The starting design was an antibody Fv, a heavy and a light variable domain, paired with a bacterial DUF2442 domain-containing protein. It did not settle into any dependable position on this target. All structures here were computed, and every effect on binding is a prediction from a modelled interface, not a measurement.

Target: MNPRVKTVVAKDDHTLELQFESGEVGIYDFNPHLEFGIFQELKDLDYFRQARVENGTVAWPNEQDVCPDTLYEGSLKLANRDQS

Starting design: VH: QVQLVQSGAEVKKPGASVKVSCKASGYTDTKVNFGWFRQAPGQGLEWIGDIYPPTGYTNYNEIFKGKATMTADTSTNTAYMELSSLRSEDTAVYYCSRDNGDYPFAYWGQGTLVTVSS VL: DIQMTQRPDSLSASVGDRVTMSCKSSQSIYDLLMGENMLTWYQQKPGQPPKLLIYWASNRASGVPDRFSGSGSGTDFTFTISSLQPEDIATYYCQNEYGGQKTFGQGTKVEIK

Co-folded model of the target and the binder:
């Protein structure tokens, strides 16, 4: 089981800065997913900034949520990595 | 119920511009994309781009960047697509489409024939 | 860009026949966030706009008859008409939307013998 999300900061480039319970920090790029169903509402940055941690993952008020394994596996980890 | 009505056919000369409109009506969630597509005579479909009217967020096919410009007017529930520097290869039927909130491109306009002739 | 290749370019079949056609993407179009293959099938009859039949590889759109179905995953997809009807004469297109970019196959034209 992958580490769960501890904190989230939504950025105005539609990325999420995540701190995981492992201490790792990751950047998740949400741009490729903005075209799908209920996630289209996240195109609104004021709404996107309402991201919050719920049950170890990220969710928004209108029931958008993300699988926690997807967030961990899909995020670019900054801890102990070369910057590219 | 849901209708997408496009502006009428256009005949243009090479080098001109054209602006096609697409007015949506009916019971739909207005917080969804309009999509734009084209189909040259006897050819397949080609995606031009999408626009999200609430914010004006656009997603273009790379080959149409700099050629197509999409805008939307939320007060009239109308999307627009303008093509510049028209060439004979731009002769096509242009379609708008709209998502239904559950899946993309559920609704399609009737098409707008744009003919570019020298 | 992800290229979509359809086979065959055209086919001819009798009313009541089972018809299949394939669509192959140049790379996987499985989206991890959605847990879906980002593939759509459209029907287009002469002089008409496209009509969406199948979304995300296998989901039938509202009001679409159950003789139409889709299957496949990753790069290889199949569209099936279980019992061809006269009104199914059309060109069928597959479309990728992985990563928010959309590309179409060249189409499969279906005719009645």
């Amino acid at each position: 089981m992958n580490p769960r999300v501890k904190t989230v900061v939504a950025k105005d480039d539609h990325t999420l800065e995540l701190q995981f319970e492992s201490g790792e920090v990751g950047i998740y790029d949400f741009n490729p997913h903005l075209e799908f169903g209920i996630f289209q509402e996240l195109k609104d940055l004021d709404y996107f900034r309402q991201a919050r941690v719920e049950n170890g993952t990220v969710a928004w008020p209108n029931e958008q949520d993300v699988c926690p394994d997807t967030l961990y596996e899909g995020s670019l980890k900054l801890a102990n990595r070369d910057q590219s | 119920q849901v209708q997408l009505v496009q502006s009428g056919a256009e005949v243009k000369k090479p080098g001109a511009s054209v602006k096609v409109s697409c007015k949506a009506s009916g019971y739909t969630d207005t917080k969804v994309n309009f999509g734009w597509f084209r189909q040259a005579p006897g050819q397949g479909l080609e995606w031009i781009g999408d626009i999200y009217p609430p914010t004006g967020y656009t997603n273009y096919n790379e080959i149409f960047k700099g050629k197509a410009t999409m805008t939307a007017d939320t007060s009239t529930n109308t999307a627009y697509m303008e093509l510049s520097s028209l060439r004979s290869e731009d002769t096509a039927v242009y379609y708008c489409s709209r998502d239904n909130g559950d899946y993309p491109f559920a609704y399609w306009g009737q098409g707008t024939l744009v003919t570019v002739s020298s | 860009d992800i290229q979509m290749t359809q086979r065959p370019d055209s086919l001819s079949a009798s009313v009541g026949d089972r018809v299949t056609m394939s669509c192959k993407s140049s790379q996987s179009i499985y989206d991890l966030l959605m847990g879906e293959n980002m593939l759509t099938w459209y029907q287009q009859k002469p002089g008409q706009p496209p009509k969406l039949l199948i979304y995300w590889a296998s989901n039938r759109a509202s009001g679409v008859p159950d003789r139409f179905s889709g299957s496949g995953s990753g790069t290889d997809f199949t569209f099936t008409i279980s019992s061809l009807q006269p009104e199914d004469i059309a060109t069928y297109y597959c479309q990728n939307e992985y990563g928010g970019q959309k590309t179409f196959g060249q189409g499969t034209k279906v005719e009645i013998k």

Residues are numbered sequentially along each chain, and those labelled heavy or light belong to the antibody. Each step made one substitution in the parent, the best design up to that point.

Step 1 made light D31N in CDR-L1, and modelled engagement with the target faded. The substitution removed a negative charge while keeping the side chain's size. Neither version was placed reliably, so no contact could explain the drop.

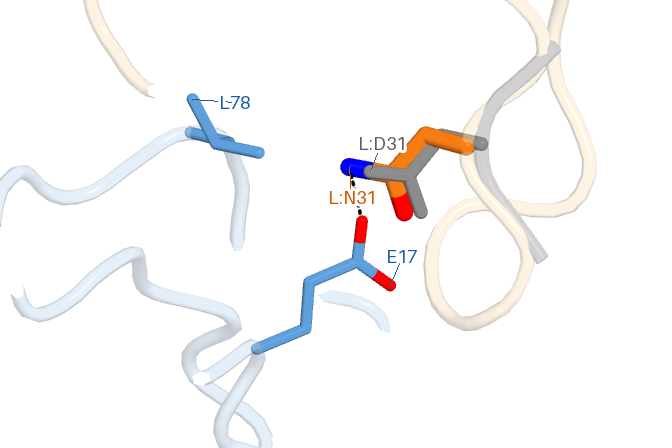
Light D31N near target E17 and L78, with the old binder laid onto the new pose, the old side chain gray, the new one orange and target residues blue. Dashes in these pictures mark polar contacts in a single prediction; some don't hold up in repeat predictions, and the text doesn't count them.

In step 2, heavy N59G in CDR-H2 was predicted to weaken binding. Glycine gave up an amide capable of hydrogen bonding and allowed the backbone more freedom. The pose remained uncertain, leaving the cause open.

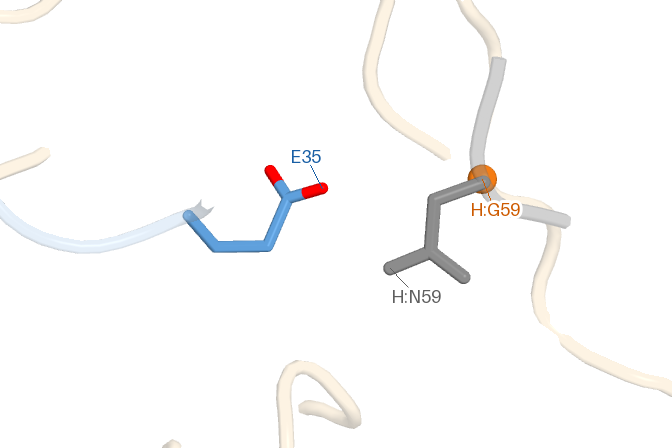
Heavy N59G with target E35.

Step 3 tried light L33R in CDR-L1, and the predicted effect was weaker binding. A long, charged side chain replaced a hydrophobic one, again with no trustworthy contacts before or after.

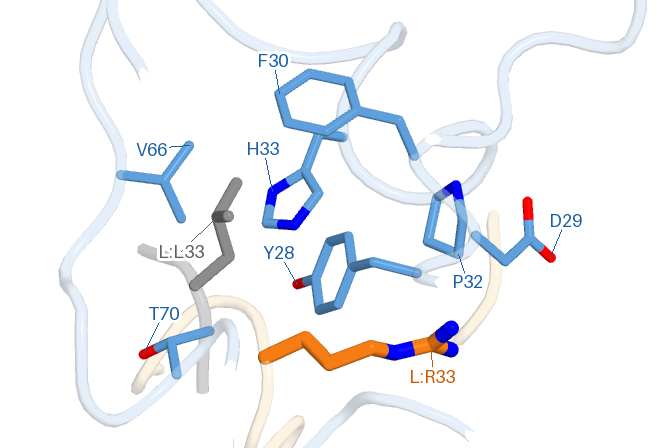
Light L33R with target residues including Y28, F30, H33 and V66.

With light L32W in step 4, engagement was expected to weaken. The much larger aromatic side chain in CDR-L1 did not give the antibody a definite seat on the target.

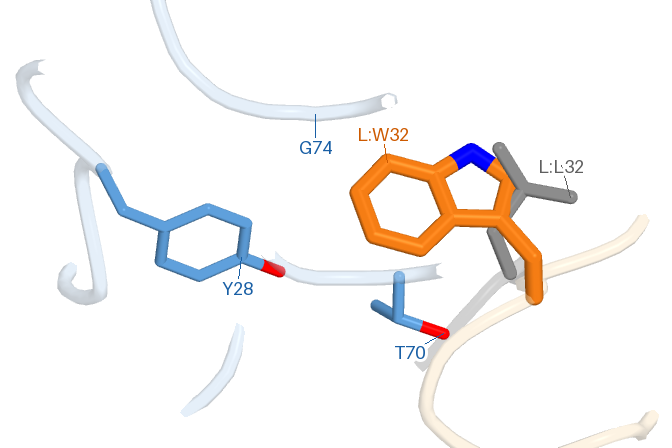
Light L32W with target Y28, T70 and G74.

In step 5, our computational screen predicted that heavy T55A would weaken binding. Alanine stripped a hydroxyl and a methyl from this CDR-H2 position. The complex was still too uncertain to interpret, and the starting design remained the parent.

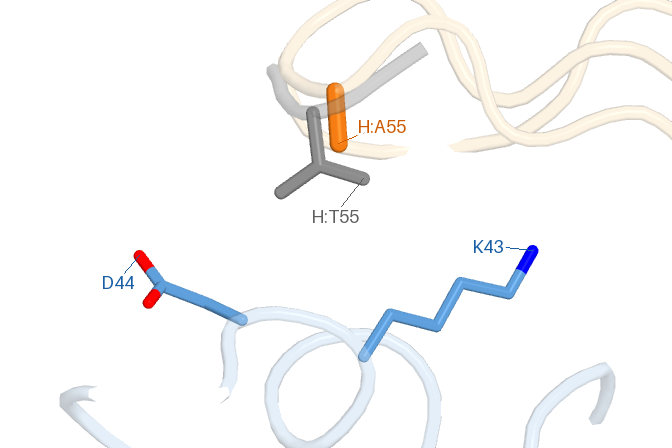
Heavy T55A with target K43 and D44.

Step 6 made heavy Y52W in CDR-H2, and the predicted effect was much stronger binding. The antibody now took up a well-defined pose, with the tryptophan lying against target Q40, E41 and K43, in a helical stretch, and the adjoining D44. These residues are polar, but their side chains have methylene groups on which a ring can rest. The broader indole probably covered that surface better than tyrosine could and anchored the rest of the interface. This variant became the parent.

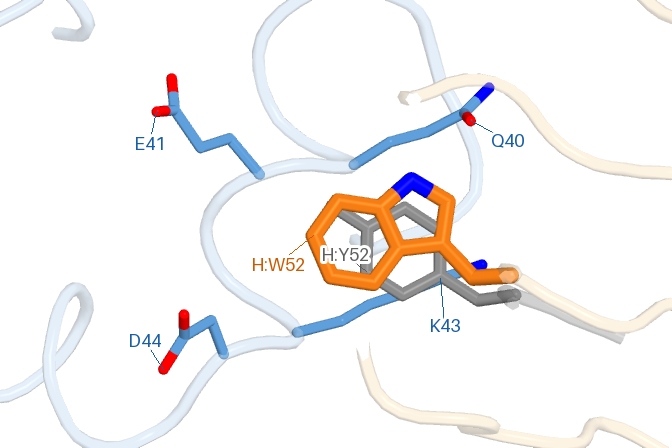
Heavy Y52W with target Q40, E41, K43 and D44.

With heavy G101N in step 7, modelled engagement remained steady. The CDR-H3 glycine had only grazed target G37, and the asparagine found no lasting partner, so little seemed to be at stake there. The parent was kept.

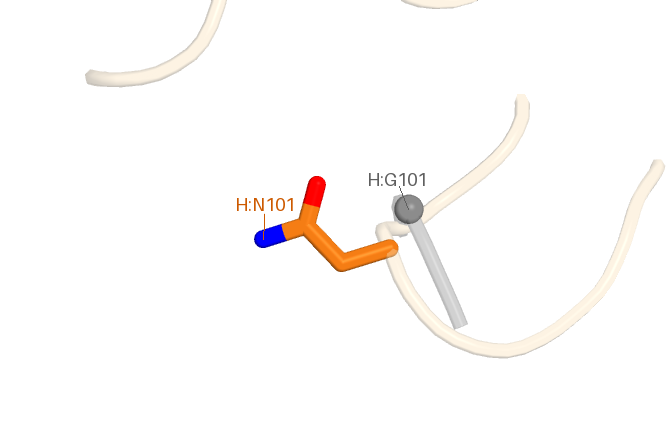
Heavy G101N, with no target residue close enough to be drawn.

In step 8, heavy Y57T in CDR-H2 was predicted to weaken binding greatly. The tyrosine had rested against target L34 and K43, and with threonine the complex lost its defined pose altogether. A short, branched side chain presumably could not span the gap that the ring had filled.

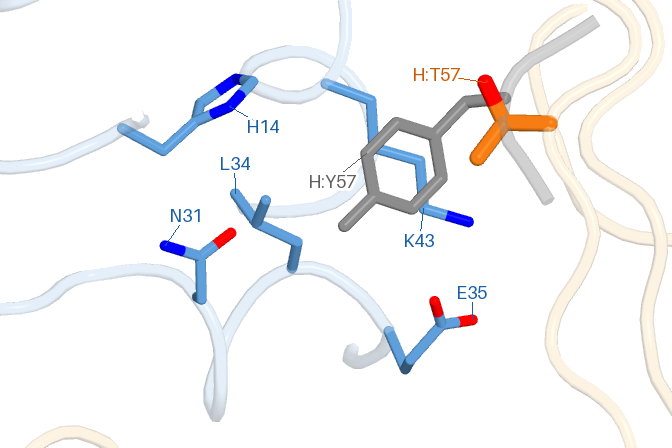
Heavy Y57T with target residues including L34, E35 and K43.

Step 9 tried heavy N33Q in CDR-H1, and binding was expected to be neither stronger nor weaker. Like asparagine, glutamine hydrogen bonded to target E35 and K43 and made a backbone hydrogen bond with Q40, and it also packed against Q40. Elsewhere, light K102 gained a salt bridge to target E35 while heavy N59 stopped packing against that residue. Either amide appeared to suit this polar spot, and the substitution was not carried forward.

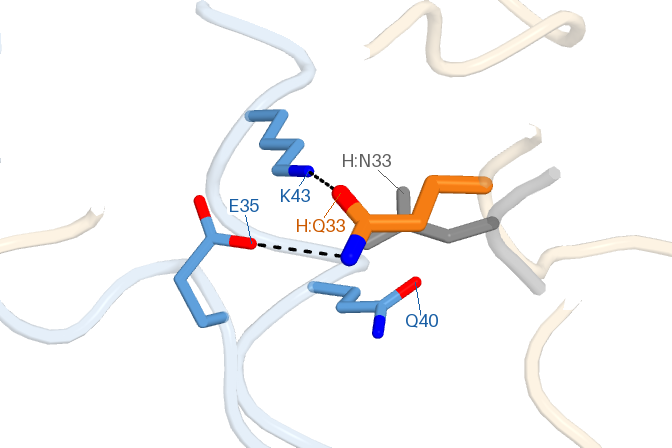
Heavy N33Q with target E35, Q40 and K43.

With heavy D99V in step 10, predicted engagement faded. The CDR-H3 aspartate had hydrogen bonded to target Q40, which a valine side chain cannot do. Heavy N33 also lost its backbone hydrogen bond with Q40, heavy W52 its packing on Q40, and heavy N59 its packing on target E35. A new contact between heavy D102 and target G37 did not compensate. The aspartate may have held Q40 in place for its neighbours.

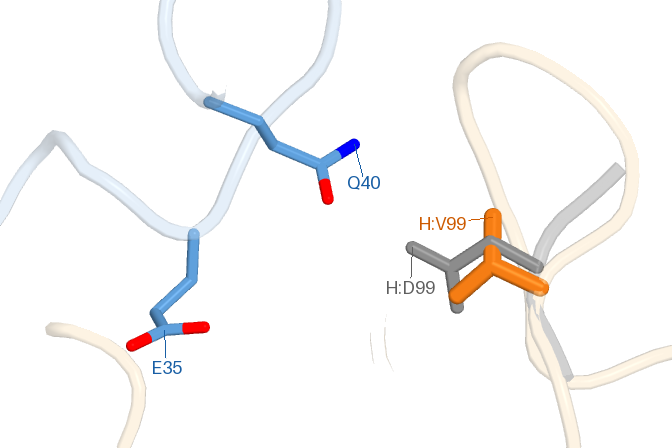
Heavy D99V with target E35 and Q40.

In step 11, heavy Y57Q was predicted to weaken binding. Glutamine still lay against target K43 but missed L34, and heavy N59 lost its hydrogen bond to target E35. The penalty was smaller than with threonine, suggesting that a longer side chain recovered part of the packing, while the ring was needed to cover both L34 and K43.

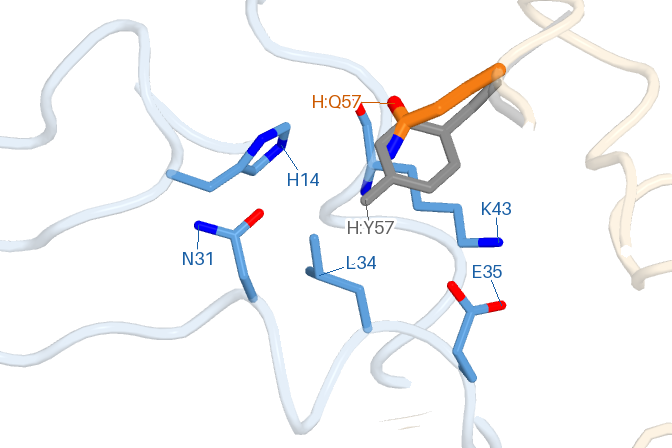
Heavy Y57Q with target residues including L34, E35 and K43.

Step 12 made light L33T, and the computed effect on binding was negligible. Leucine had nestled among target Y28, F30, H33, F39 and V66, a largely aromatic and hydrophobic patch. Threonine kept the packing with H33 and F39, lost the rest, and hydrogen bonded to Y28 and H33. The new bonds plausibly offset the lost packing, and leucine stayed in the parent.

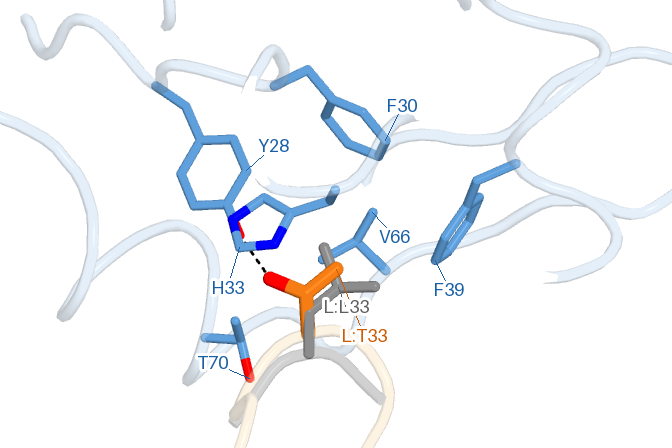
Light L33T with target residues including Y28, F30, H33, F39 and V66.

With light K102R in CDR-L3 in step 13, engagement was expected to intensify. Lysine and arginine each made only glancing contact with target E35, so the contacts did not explain the gain. Arginine's broader charged group may have complemented the nearby glutamate better, though no steady salt bridge appeared. This variant became the parent.

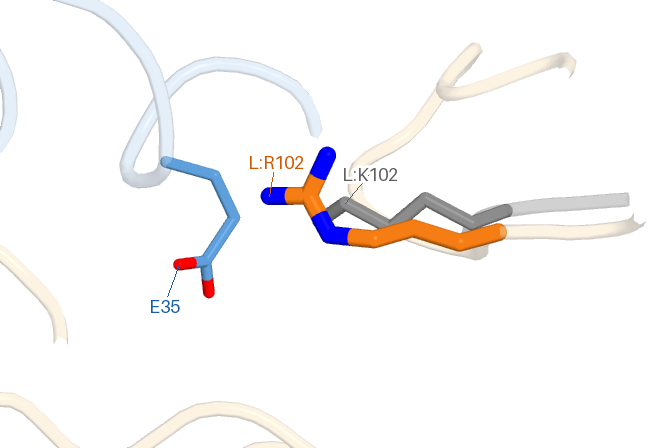
Light K102R with target E35.

In step 14, light E97R in CDR-L3 was predicted to weaken binding sharply. Glutamate had packed against target F36, whereas arginine only brushed it. Heavy N59 lost both its hydrogen bond and its packing with target E35, and light L33 slipped off target Y28. Light L33 did reach target T70, and light R102 formed a salt bridge with target E35, but these did not make up the loss. The longer, oppositely charged side chain probably disturbed the fit around the target loop carrying E35 and F36.

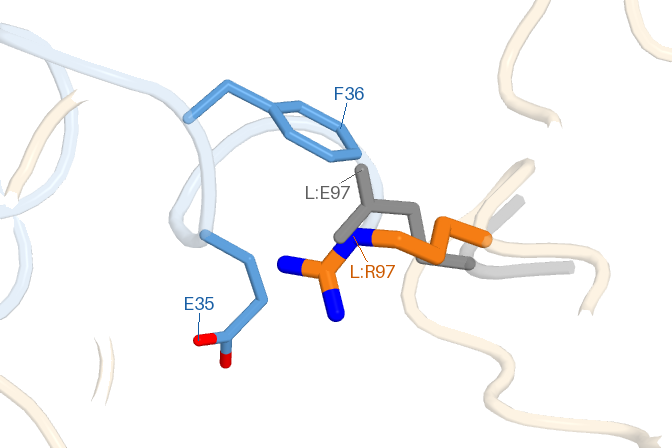
Light E97R with target E35 and F36.

Step 15 repeated heavy G101N on the newer parent, and predicted binding stayed about the same. Neither residue held a consistent contact with the target, in keeping with a position outside the working interface. Glycine was retained.

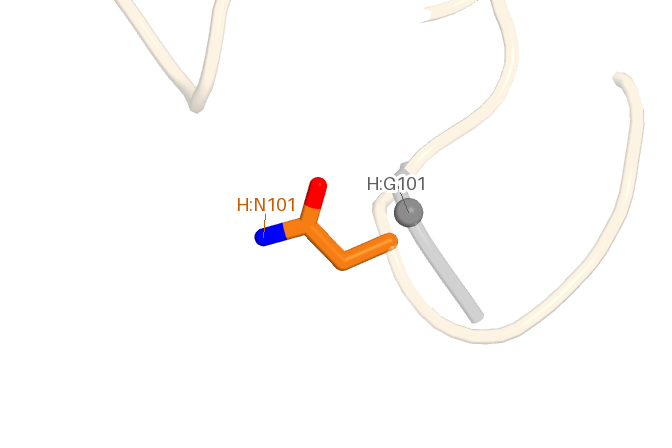
Heavy G101N, again with no target residue near enough to be drawn.

Step 16 returned to light D31N, and modelled engagement fell steeply. Aspartate and asparagine both hydrogen bonded to target H33, so the contacts alone did not account for the drop. The charge may have mattered, since a carboxylate is a stronger acceptor than an amide, especially opposite a protonated histidine. The result ran in the same direction as in step 1.

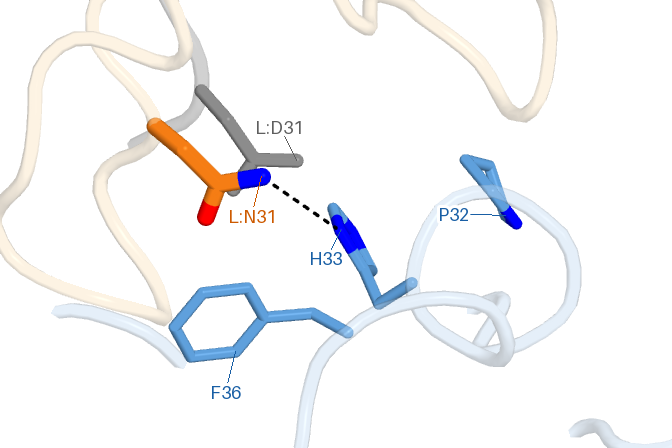
Light D31N with target P32, H33 and F36.

In step 17, heavy T55V was predicted to strengthen binding. Threonine and valine both packed against target D44, and they have nearly the same shape, with a methyl replacing the hydroxyl. Given that alanine had fared worse than threonine in the starting design, the position may reward a branched side chain that fills the space, with no need for a polar group. This variant became the parent.

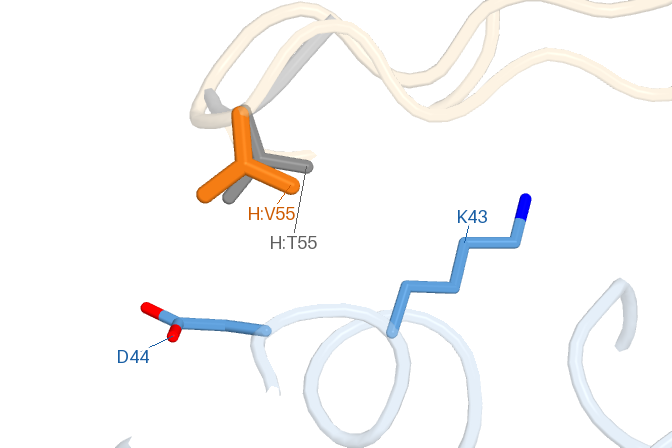
Heavy T55V with target K43 and D44.

The best design overall carried heavy Y52W, heavy T55V and light K102R. It had a confidently modelled interface and was predicted to bind far better than the starting design.

Final design: VH: QVQLVQSGAEVKKPGASVKVSCKASGYTDTKVNFGWFRQAPGQGLEWIGDIWPPVGYTNYNEIFKGKATMTADTSTNTAYMELSSLRSEDTAVYYCSRDNGDYPFAYWGQGTLVTVSS VL: DIQMTQRPDSLSASVGDRVTMSCKSSQSIYDLLMGENMLTWYQQKPGQPPKLLIYWASNRASGVPDRFSGSGSGTDFTFTISSLQPEDIATYYCQNEYGGQRTFGQGTKVEIK

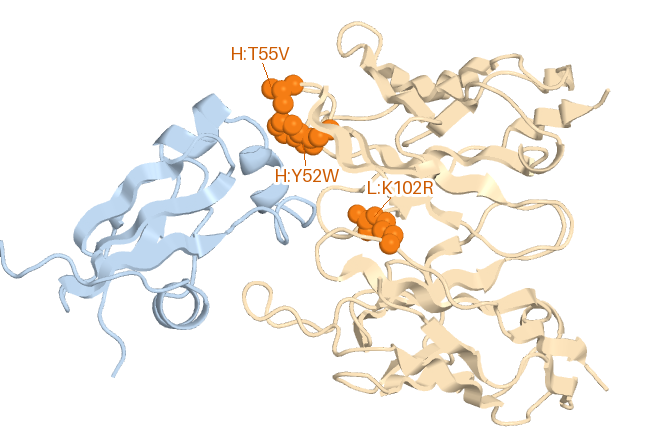
The whole final complex, with the target pale blue, the binder pale orange and the side chains that differ from the start as orange spheres.

On the heavy side, the predictions favored broad packing over the target's Q40 to D44 stretch: tryptophan at heavy 52, valine at heavy 55 against D44, and tyrosine at heavy 57 bridging L34 and K43. Beside these they favored polar partners, with aspartate at heavy 99 for target Q40, either amide at heavy 33 for target E35, Q40 and K43, and asparagine at heavy 59 for target E35.

On the light side, they favored aspartate at light 31 for target H33, leucine or threonine at light 33 in the aromatic patch, glutamate at light 97 against target F36, and arginine at light 102 near target E35. Light M34 and M38 also packed against target F36 but were never varied. Nor was heavy D50, which sat close to the like charge of target E35.

The predictions argued against replacing the ring at heavy 57 with a smaller polar side chain, removing the acids at light 31 and heavy 99, or reversing the charge at light 97. A salt bridge to target E35 was not enough by itself to improve predicted binding when existing contacts were lost along the way.